Biochemist: The target is a bacterial acylphosphatase: MMKKISIQVFGRVQGVGFRYFVQEQAVRLGINGEVRNESDGTVLIHAQASADAMVKFISLVEKGPSFSRVSHLVKQDLQNDIEYTDFQITF

The starting nanobody is: QVQLVESGGGLVQPGGSLRLSCAASGSDIALYSMGWYRQAPGKQRELVAHILVSGRTNYADSVKGRFTISRDNAKNTVYLQMNSLKPEDTAVYYCNEQQAVVIGGPEPVPGYEDSWGQGTQVTVSS

In silico complex, binder last:
């Protein structure tokens, strides 16, 4: 069953390659969706995948890339009408 | 809507053990951090343990080494194994699904509403 979630990432997460890390992991795991920087300094991810792929993806996001520091995450089920077919960095 | 139902509480003597269960519906708990909190009469609710999506766990100092949080994602169920129980462990224990989670510790993130169960009473007395 496909899951669609929103993940908001807090910490030192902008300007450290976070969005490119997220896209790279998403492509490798077959995650569709998008990632962008938000004006409040967070990174926002919309992700669509099977539950198994999503668990692996969230685990990688919790860690982040080497120069980041993830302090906390906020996750919610996502109820939009968008059917994601790839994973893109958006602005 | 998420529903969380705790069970496994009861009366036990000091040094005894209990296993709490939290059955979830309306949500896939594999995708969320899950926690156990407790509240004694007249006290604030405090985090006992939580388990992240990655499997990483954090415990309150007062229970470390005695309690173990775990989950069975196939059963959509979270557990708290409580060993070496003490009278100060007496409380209502609540399961919750954490919308917001601190990665390095058990602190709640203000301004977000987690989903909560109704609680199960644990009483430790001789």
């Amino acid at each position: 069953m496909m899951k669609k979630i929103s993940i908001q990432v807090f910490g030192r997460v902008q300007g450290v390659g976070f969005r490119y890390f997220v896209q790279e992991q998403a492509v490798r795991l077959g995650i569709n969706g998008e990632v962008r920087n938000e004006s409040d300094g967070t990174v926002l991810i919309h992700a669509q995948a099977s539950a198994d792929a999503m668990v692996k993806f969230i685990s990688l996001v919790e860690k982040g890339p080497s120069f980041s520091r993830v302090s906390h995450l906020v996750k919610q089920d996502l109820q939009n009408d968008i059917e994601y077919t790839d994973f893109q960095i958006t602005f | 809507q998420v529903q969380l139902v705790e069970s496994g509480g009861g009366l036990v003597q000091p040094g005894g053990s209990l296993r709490l269960s939290c059955a979830a519906s309306g949500s896939d708990i594999a995708l969320y951090s899950m926690g156990w909190y407790r509240q004694a009469p007249g006290k604030q609710r405090e985090l006992v343990a939580h388990i992240l999506v990655s499997g990483r766990t954090n415990y309150a100092d007062s229970v470390k080494g005695r309690f173990t949080i775990s989950r069975d994602n196939a059963k959509n169920t979270v557990y708290l194994q409580m060993n070496s129980l003490k009278p100060e462990d007496t409380a209502v224990y609540y399961c919750n699904e954490q919308q917001a989670v601190v990665i390095g510790g058990p602190e709640p993130v203000p301004g977000y509403e987690d989903s909560w169960g109704q609680g199960t009473q644990v009483t430790v007395s001789s």

Structural biologist: All structures and binding effects described here are computed predictions, not laboratory measurements.

Biochemist: Numbering each chain sequentially, what does A100V in the binder's CDR3 do?

Structural biologist: It is predicted to destabilize the complex. Valine rests against target V74, as alanine does. Binder V102 gains contact with target H72, but binder I103 loses target L73, so the added bulk may nudge the loop out of place.

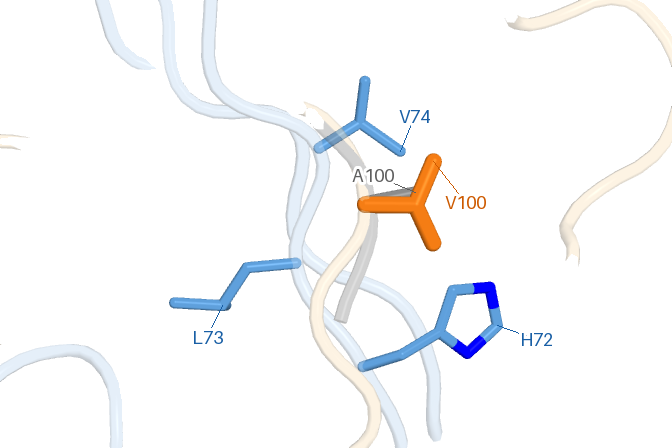
A100V beside target H72, L73 and V74, with the old side chain gray, the new one orange and target residues blue. In every panel, a dashed line is a polar contact in that particular model; some don't hold up in repeat predictions, and the text doesn't count them.

Biochemist: What about V53S, in CDR2?

Structural biologist: The modelled interface deteriorates. Valine lies against target V55 and I58, and its backbone hydrogen-bonds to target E62. Serine only grazes them, and binder L52 and S54 lose contacts too. A nonpolar side chain here probably steadies CDR2 on the target's helix.

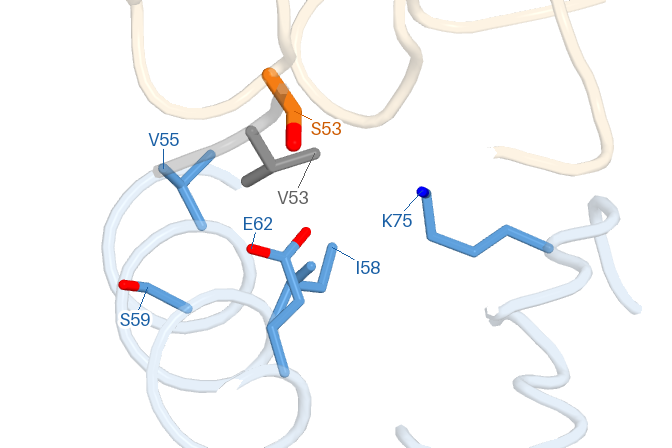
V53S with target V55, I58, S59, E62 and K75.

Biochemist: How does I103F in CDR3 fare?

Structural biologist: It is predicted to destabilize the complex severely. Isoleucine nestles among target E62, V70, S71, H72 and L73, pairing its backbone with that of S71. The phenylalanine candidate cannot be placed reliably, perhaps because the ring is too large for this site.

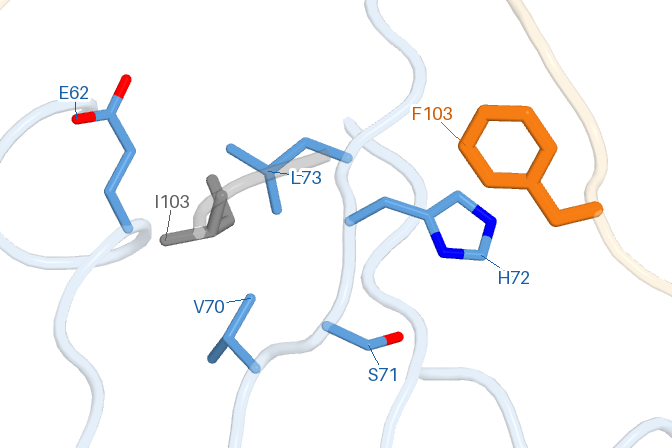
I103F overlaid on the parent's pose, with target E62 and V70 through L73.

Biochemist: Suppose Y32L in CDR1 comes together with A100T in CDR3.

Structural biologist: The modelled interface improves, and both mutations enter the parent sequence. Leucine gives up tyrosine's contact with target K75 and its hydrogen bonding to target D77, while threonine stays against target V74. Binder S33 gains a hydrogen bond to target K75, although binder L31, V109 and Y112 lose target I58, H72 and V74, respectively. The new bond may help, but neither mutation can be credited alone.

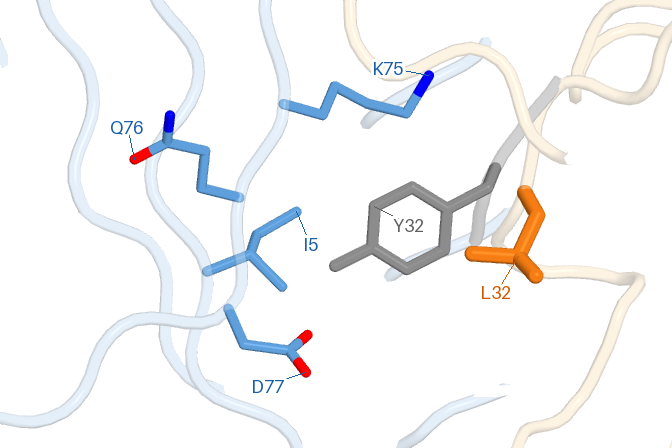
Y32L with target I5, K75, Q76 and D77.

Biochemist: And Q99K, in CDR3?

Structural biologist: This mutation is predicted to stabilize the complex and is carried forward. Glutamine and lysine both form a main-chain hydrogen bond with the backbone of target K75, so the contacts do not explain the gain.

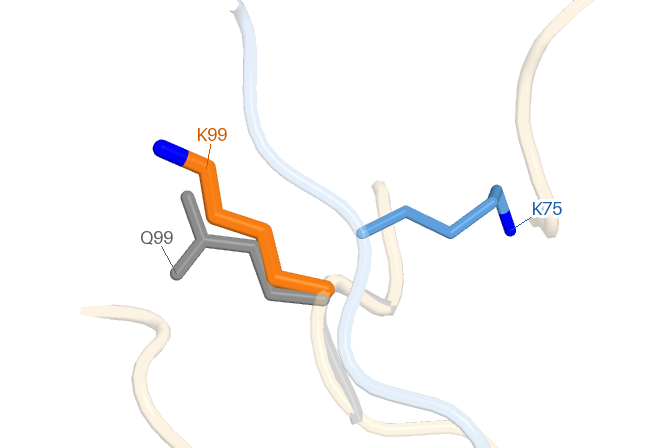
Q99K beside target K75.

Biochemist: What happens with S33N in CDR1?

Structural biologist: The modelled interface deteriorates sharply. Serine hydrogen-bonds to target K75, whereas asparagine leaves the binder without a dependable placement. Its longer amide may not suit the geometry that the hydroxyl satisfies.

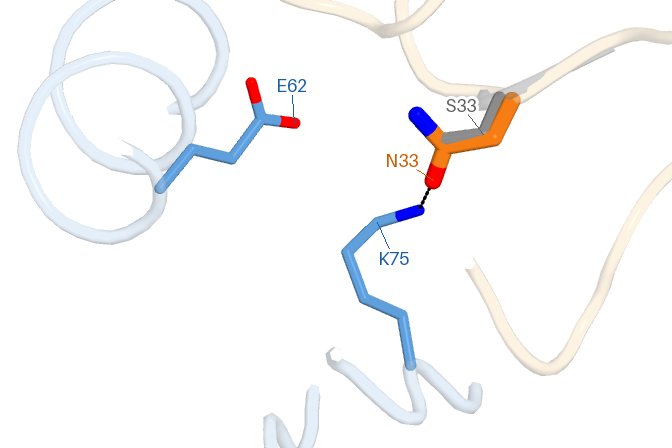
S33N with target E62 and K75.

Biochemist: What is the effect of S54V in CDR2?

Structural biologist: It is predicted to destabilize the complex considerably. Both residues touch target S59, but only serine hydrogen-bonds to target E62, using its hydroxyl and backbone. Binder L52 and V53 also lose their hold on that glutamate. Binder S27 gains a hydrogen bond to target D77, and binder D28 a salt bridge to target K3, but these apparently cannot replace the network around the carboxylate.

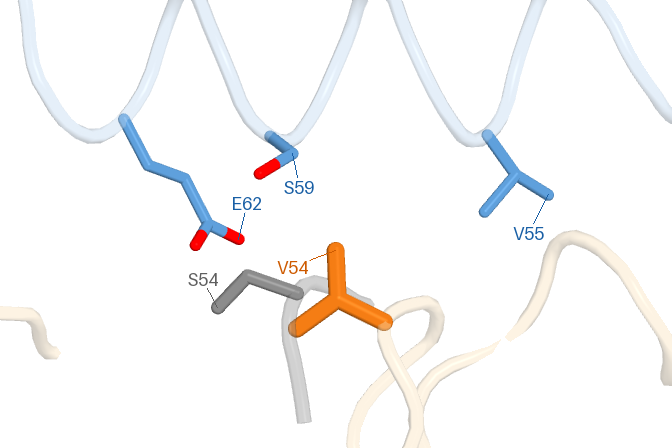
S54V with target V55, S59 and E62.

Biochemist: In the same loop, what do V53G and S54P do together?

Structural biologist: The modelled interface deteriorates greatly, and the binder shifts. Glycine loses valine's contacts with target V55 and I58 and merely brushes target K75, while proline meets target V55 instead of S59. Hydrogen bonding to target E62 disappears. Binder residues 26 to 28 find new contacts, but binder L31 loses target A51 and V55. Both mutations could contribute, since glycine has no side chain to bury and proline no hydrogen bond donor.

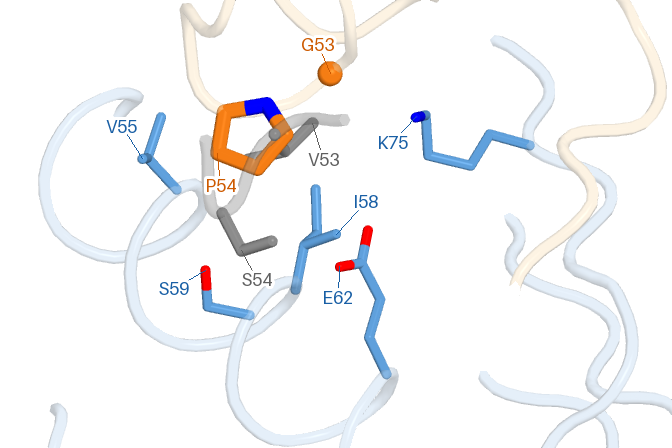
V53G and S54P with target V55, I58, S59, E62 and K75.

Biochemist: How about I103L in CDR3?

Structural biologist: Leucine is predicted to destabilize the complex. It keeps isoleucine's contacts with target E62, V70 and S71, including the backbone hydrogen bond, but loses target L73. Since the two side chains are isomers, shape seems to matter here as well as size.

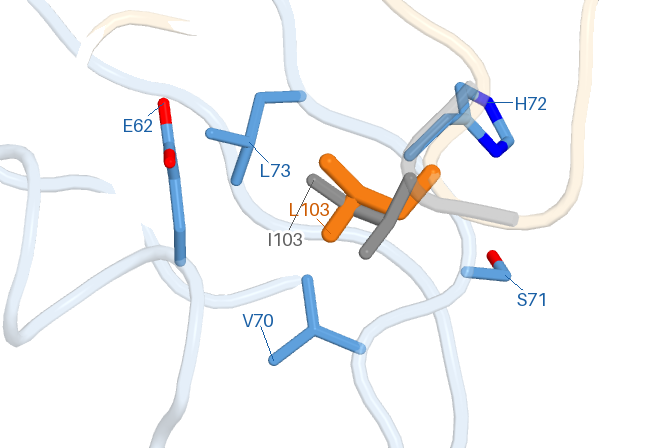
I103L with target E62 and V70 through L73.

Biochemist: Another candidate combines L31A and S33N in CDR1. What is the result?

Structural biologist: There is a large deterioration in the modelled interface. In the parent sequence, L31 fits against target K3, A51, M54 and V55, and S33 bonds to target K75. This candidate has no trustworthy pose. S33N does similar damage alone, so the cost of shortening the leucine is unclear.

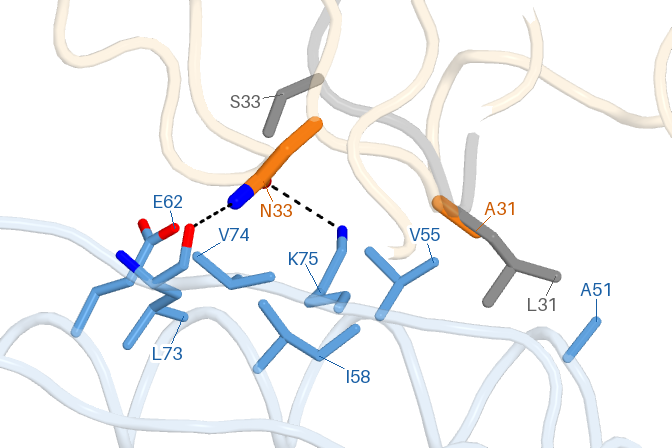
L31A and S33N with target A51, V55, I58, E62 and L73 through K75.

Biochemist: And A30F, also in CDR1?

Structural biologist: It is predicted to destabilize the complex substantially. Alanine hardly reaches target V55, whereas phenylalanine lies against both A51 and V55 on the target's helix. Such nonpolar contact looks favorable, so the contacts leave this result unexplained.

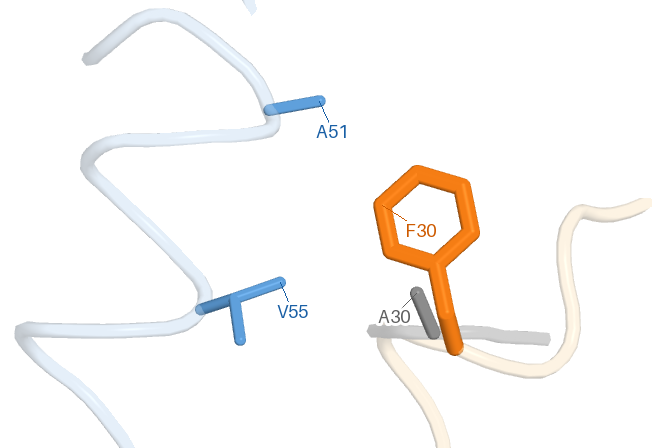
A30F with target A51 and V55.

Biochemist: What comes of pairing K99Y with T100V in CDR3?

Structural biologist: The modelled interface deteriorates markedly. Tyrosine contacts target V74 and Q76 and hydrogen-bonds to the latter, but lysine's backbone pairing with target K75 is gone. Valine only skims target V74, where threonine sits closely. The loop may be lifting off the target's strand, though the mutations' effects cannot be separated.

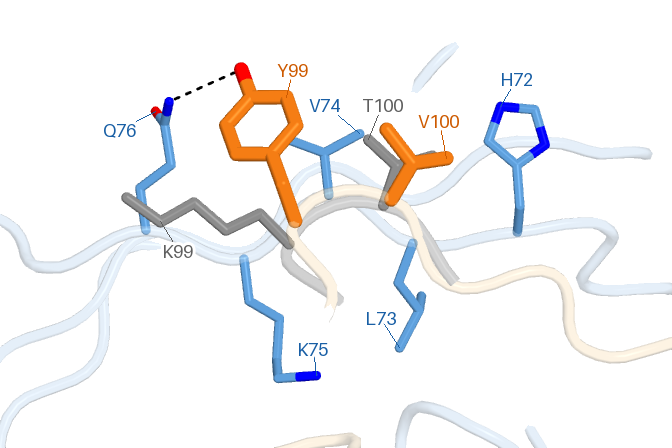
K99Y and T100V with target H72 through Q76.

Biochemist: What does V101G do in that loop?

Structural biologist: It is predicted to destabilize the complex greatly. Valine pairs its backbone with target L73, and with glycine the binder's position becomes uncertain. Glycine could make the same bond, so valine's preference for an extended strand may be what counts.

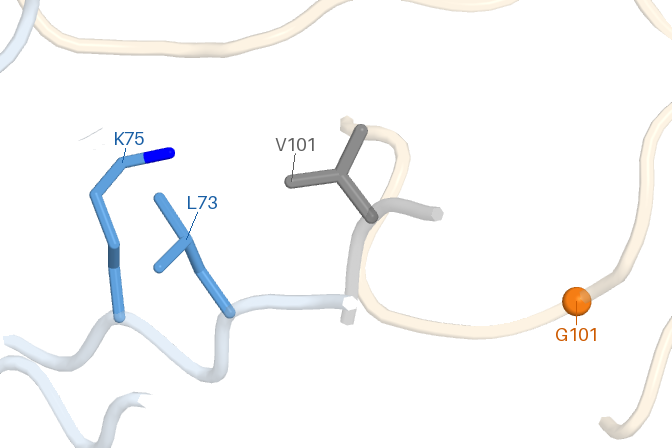
V101G superimposed on the parent's pose, with target L73 and K75.

Biochemist: How does S33F in CDR1 fare?

Structural biologist: The modelled interface improves, and S33F joins the parent sequence. Serine's hydrogen bond to target K75 gives way to a ring lying against target I58, E62, L73 and K75. The backbone of binder L31 now bonds to that lysine. Phenylalanine plausibly fills a space between helix and strand that neither serine nor asparagine can fill.

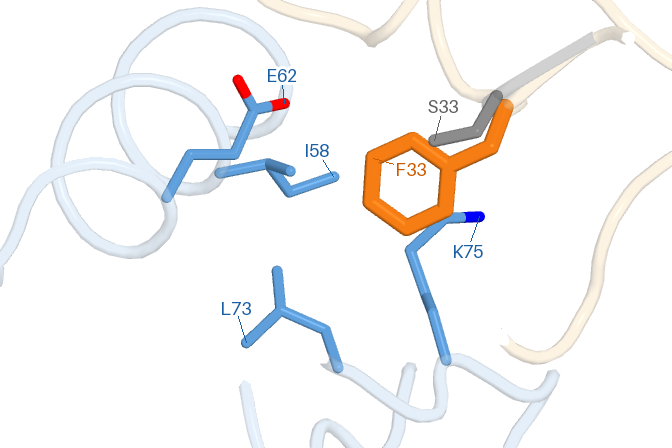
S33F with target I58, E62, L73 and K75.

Biochemist: What about L31D in CDR1 with L52Y in CDR2?

Structural biologist: Together they are predicted to destabilize the complex severely. Binder L31 normally covers the patch around target M54, and binder L52 leans on target E62, but no reliable arrangement emerges for this candidate. A charge on that largely nonpolar patch may be costly, although the bulkier tyrosine could also be responsible.

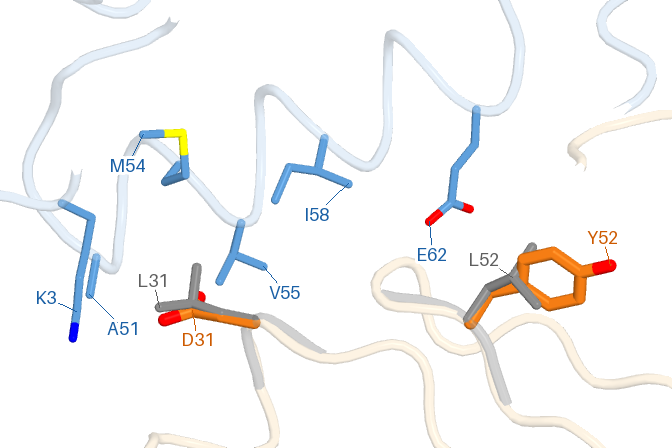
L31D and L52Y overlaid on the parent's pose, with target K3, A51, M54, V55, I58 and E62.

Biochemist: And V102D, in CDR3?

Structural biologist: The modelled interface deteriorates. Either residue makes only glancing contact with target S71 and H72, which offers no explanation. Aspartate's lower tendency to form a strand is one possibility.

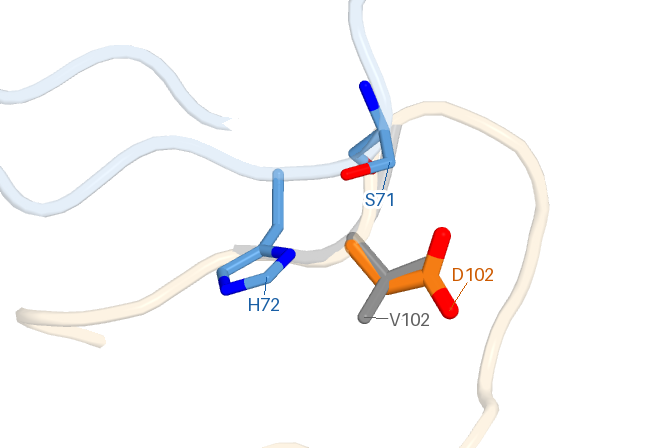
V102D with target S71 and H72.

Biochemist: What happens with L32W in CDR1?

Structural biologist: Tryptophan is predicted to destabilize the complex considerably. Leucine scarcely meets target K75, while tryptophan spreads over target K75, Q76 and D77. Meanwhile, binder F33 loses target I58 and E62, suggesting that the large ring draws its neighbor away from the helix.

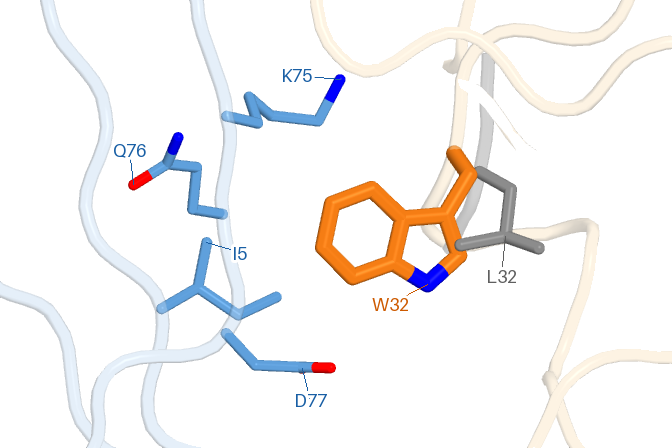
L32W with target I5, K75, Q76 and D77.

Biochemist: Which candidate is best overall?

Structural biologist: The one carrying Y32L, S33F, Q99K and A100T. Its interface is confidently modelled and greatly improved over the start: QVQLVESGGGLVQPGGSLRLSCAASGSDIALLFMGWYRQAPGKQRELVAHILVSGRTNYADSVKGRFTISRDNAKNTVYLQMNSLKPEDTAVYYCNEQKTVVIGGPEPVPGYEDSWGQGTQVTVSS

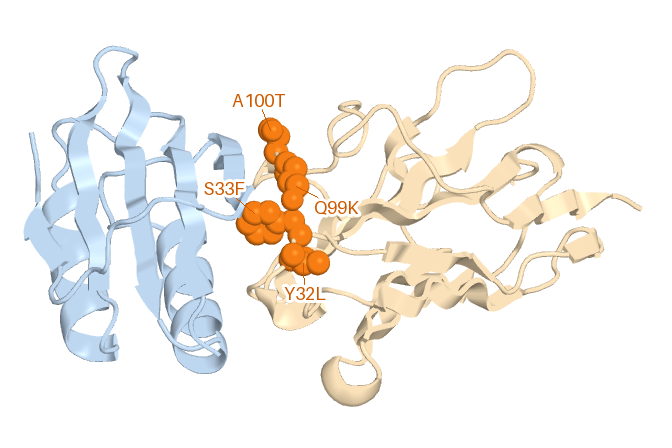
The whole final complex, with the target pale blue, the binder pale orange and side chains that differ from the start as orange spheres.

Biochemist: So what does this target want from a binder?

Structural biologist: The predictions favor engaging its helix and the neighboring strand together. Along the helix, they favor nonpolar binder side chains: L31 against target A51, M54 and V55, V53 against target V55 and I58, and aromatic F33 bridging target I58 and L73. Target E62 is best served by hydrogen bonds from the CDR2 backbone and the small hydroxyl side chain of binder S54, with binder L52 alongside.

Along the strand, they favor backbone pairing of binder K99, V101 and I103 with target K75, L73 and S71, while binder T100 rests on target V74. Valines at binder positions 101 and 102 may support that shape, and isoleucine fits 103 better than leucine or phenylalanine.

In the binder, the predictions argue against phenylalanine at 30, tryptophan at 32, asparagine at 33, serine at 53, valine at 54, glycine at 101 and aspartate at 102. Added contacts at the rim are not expected to repay a weaker hold on the helix or strand.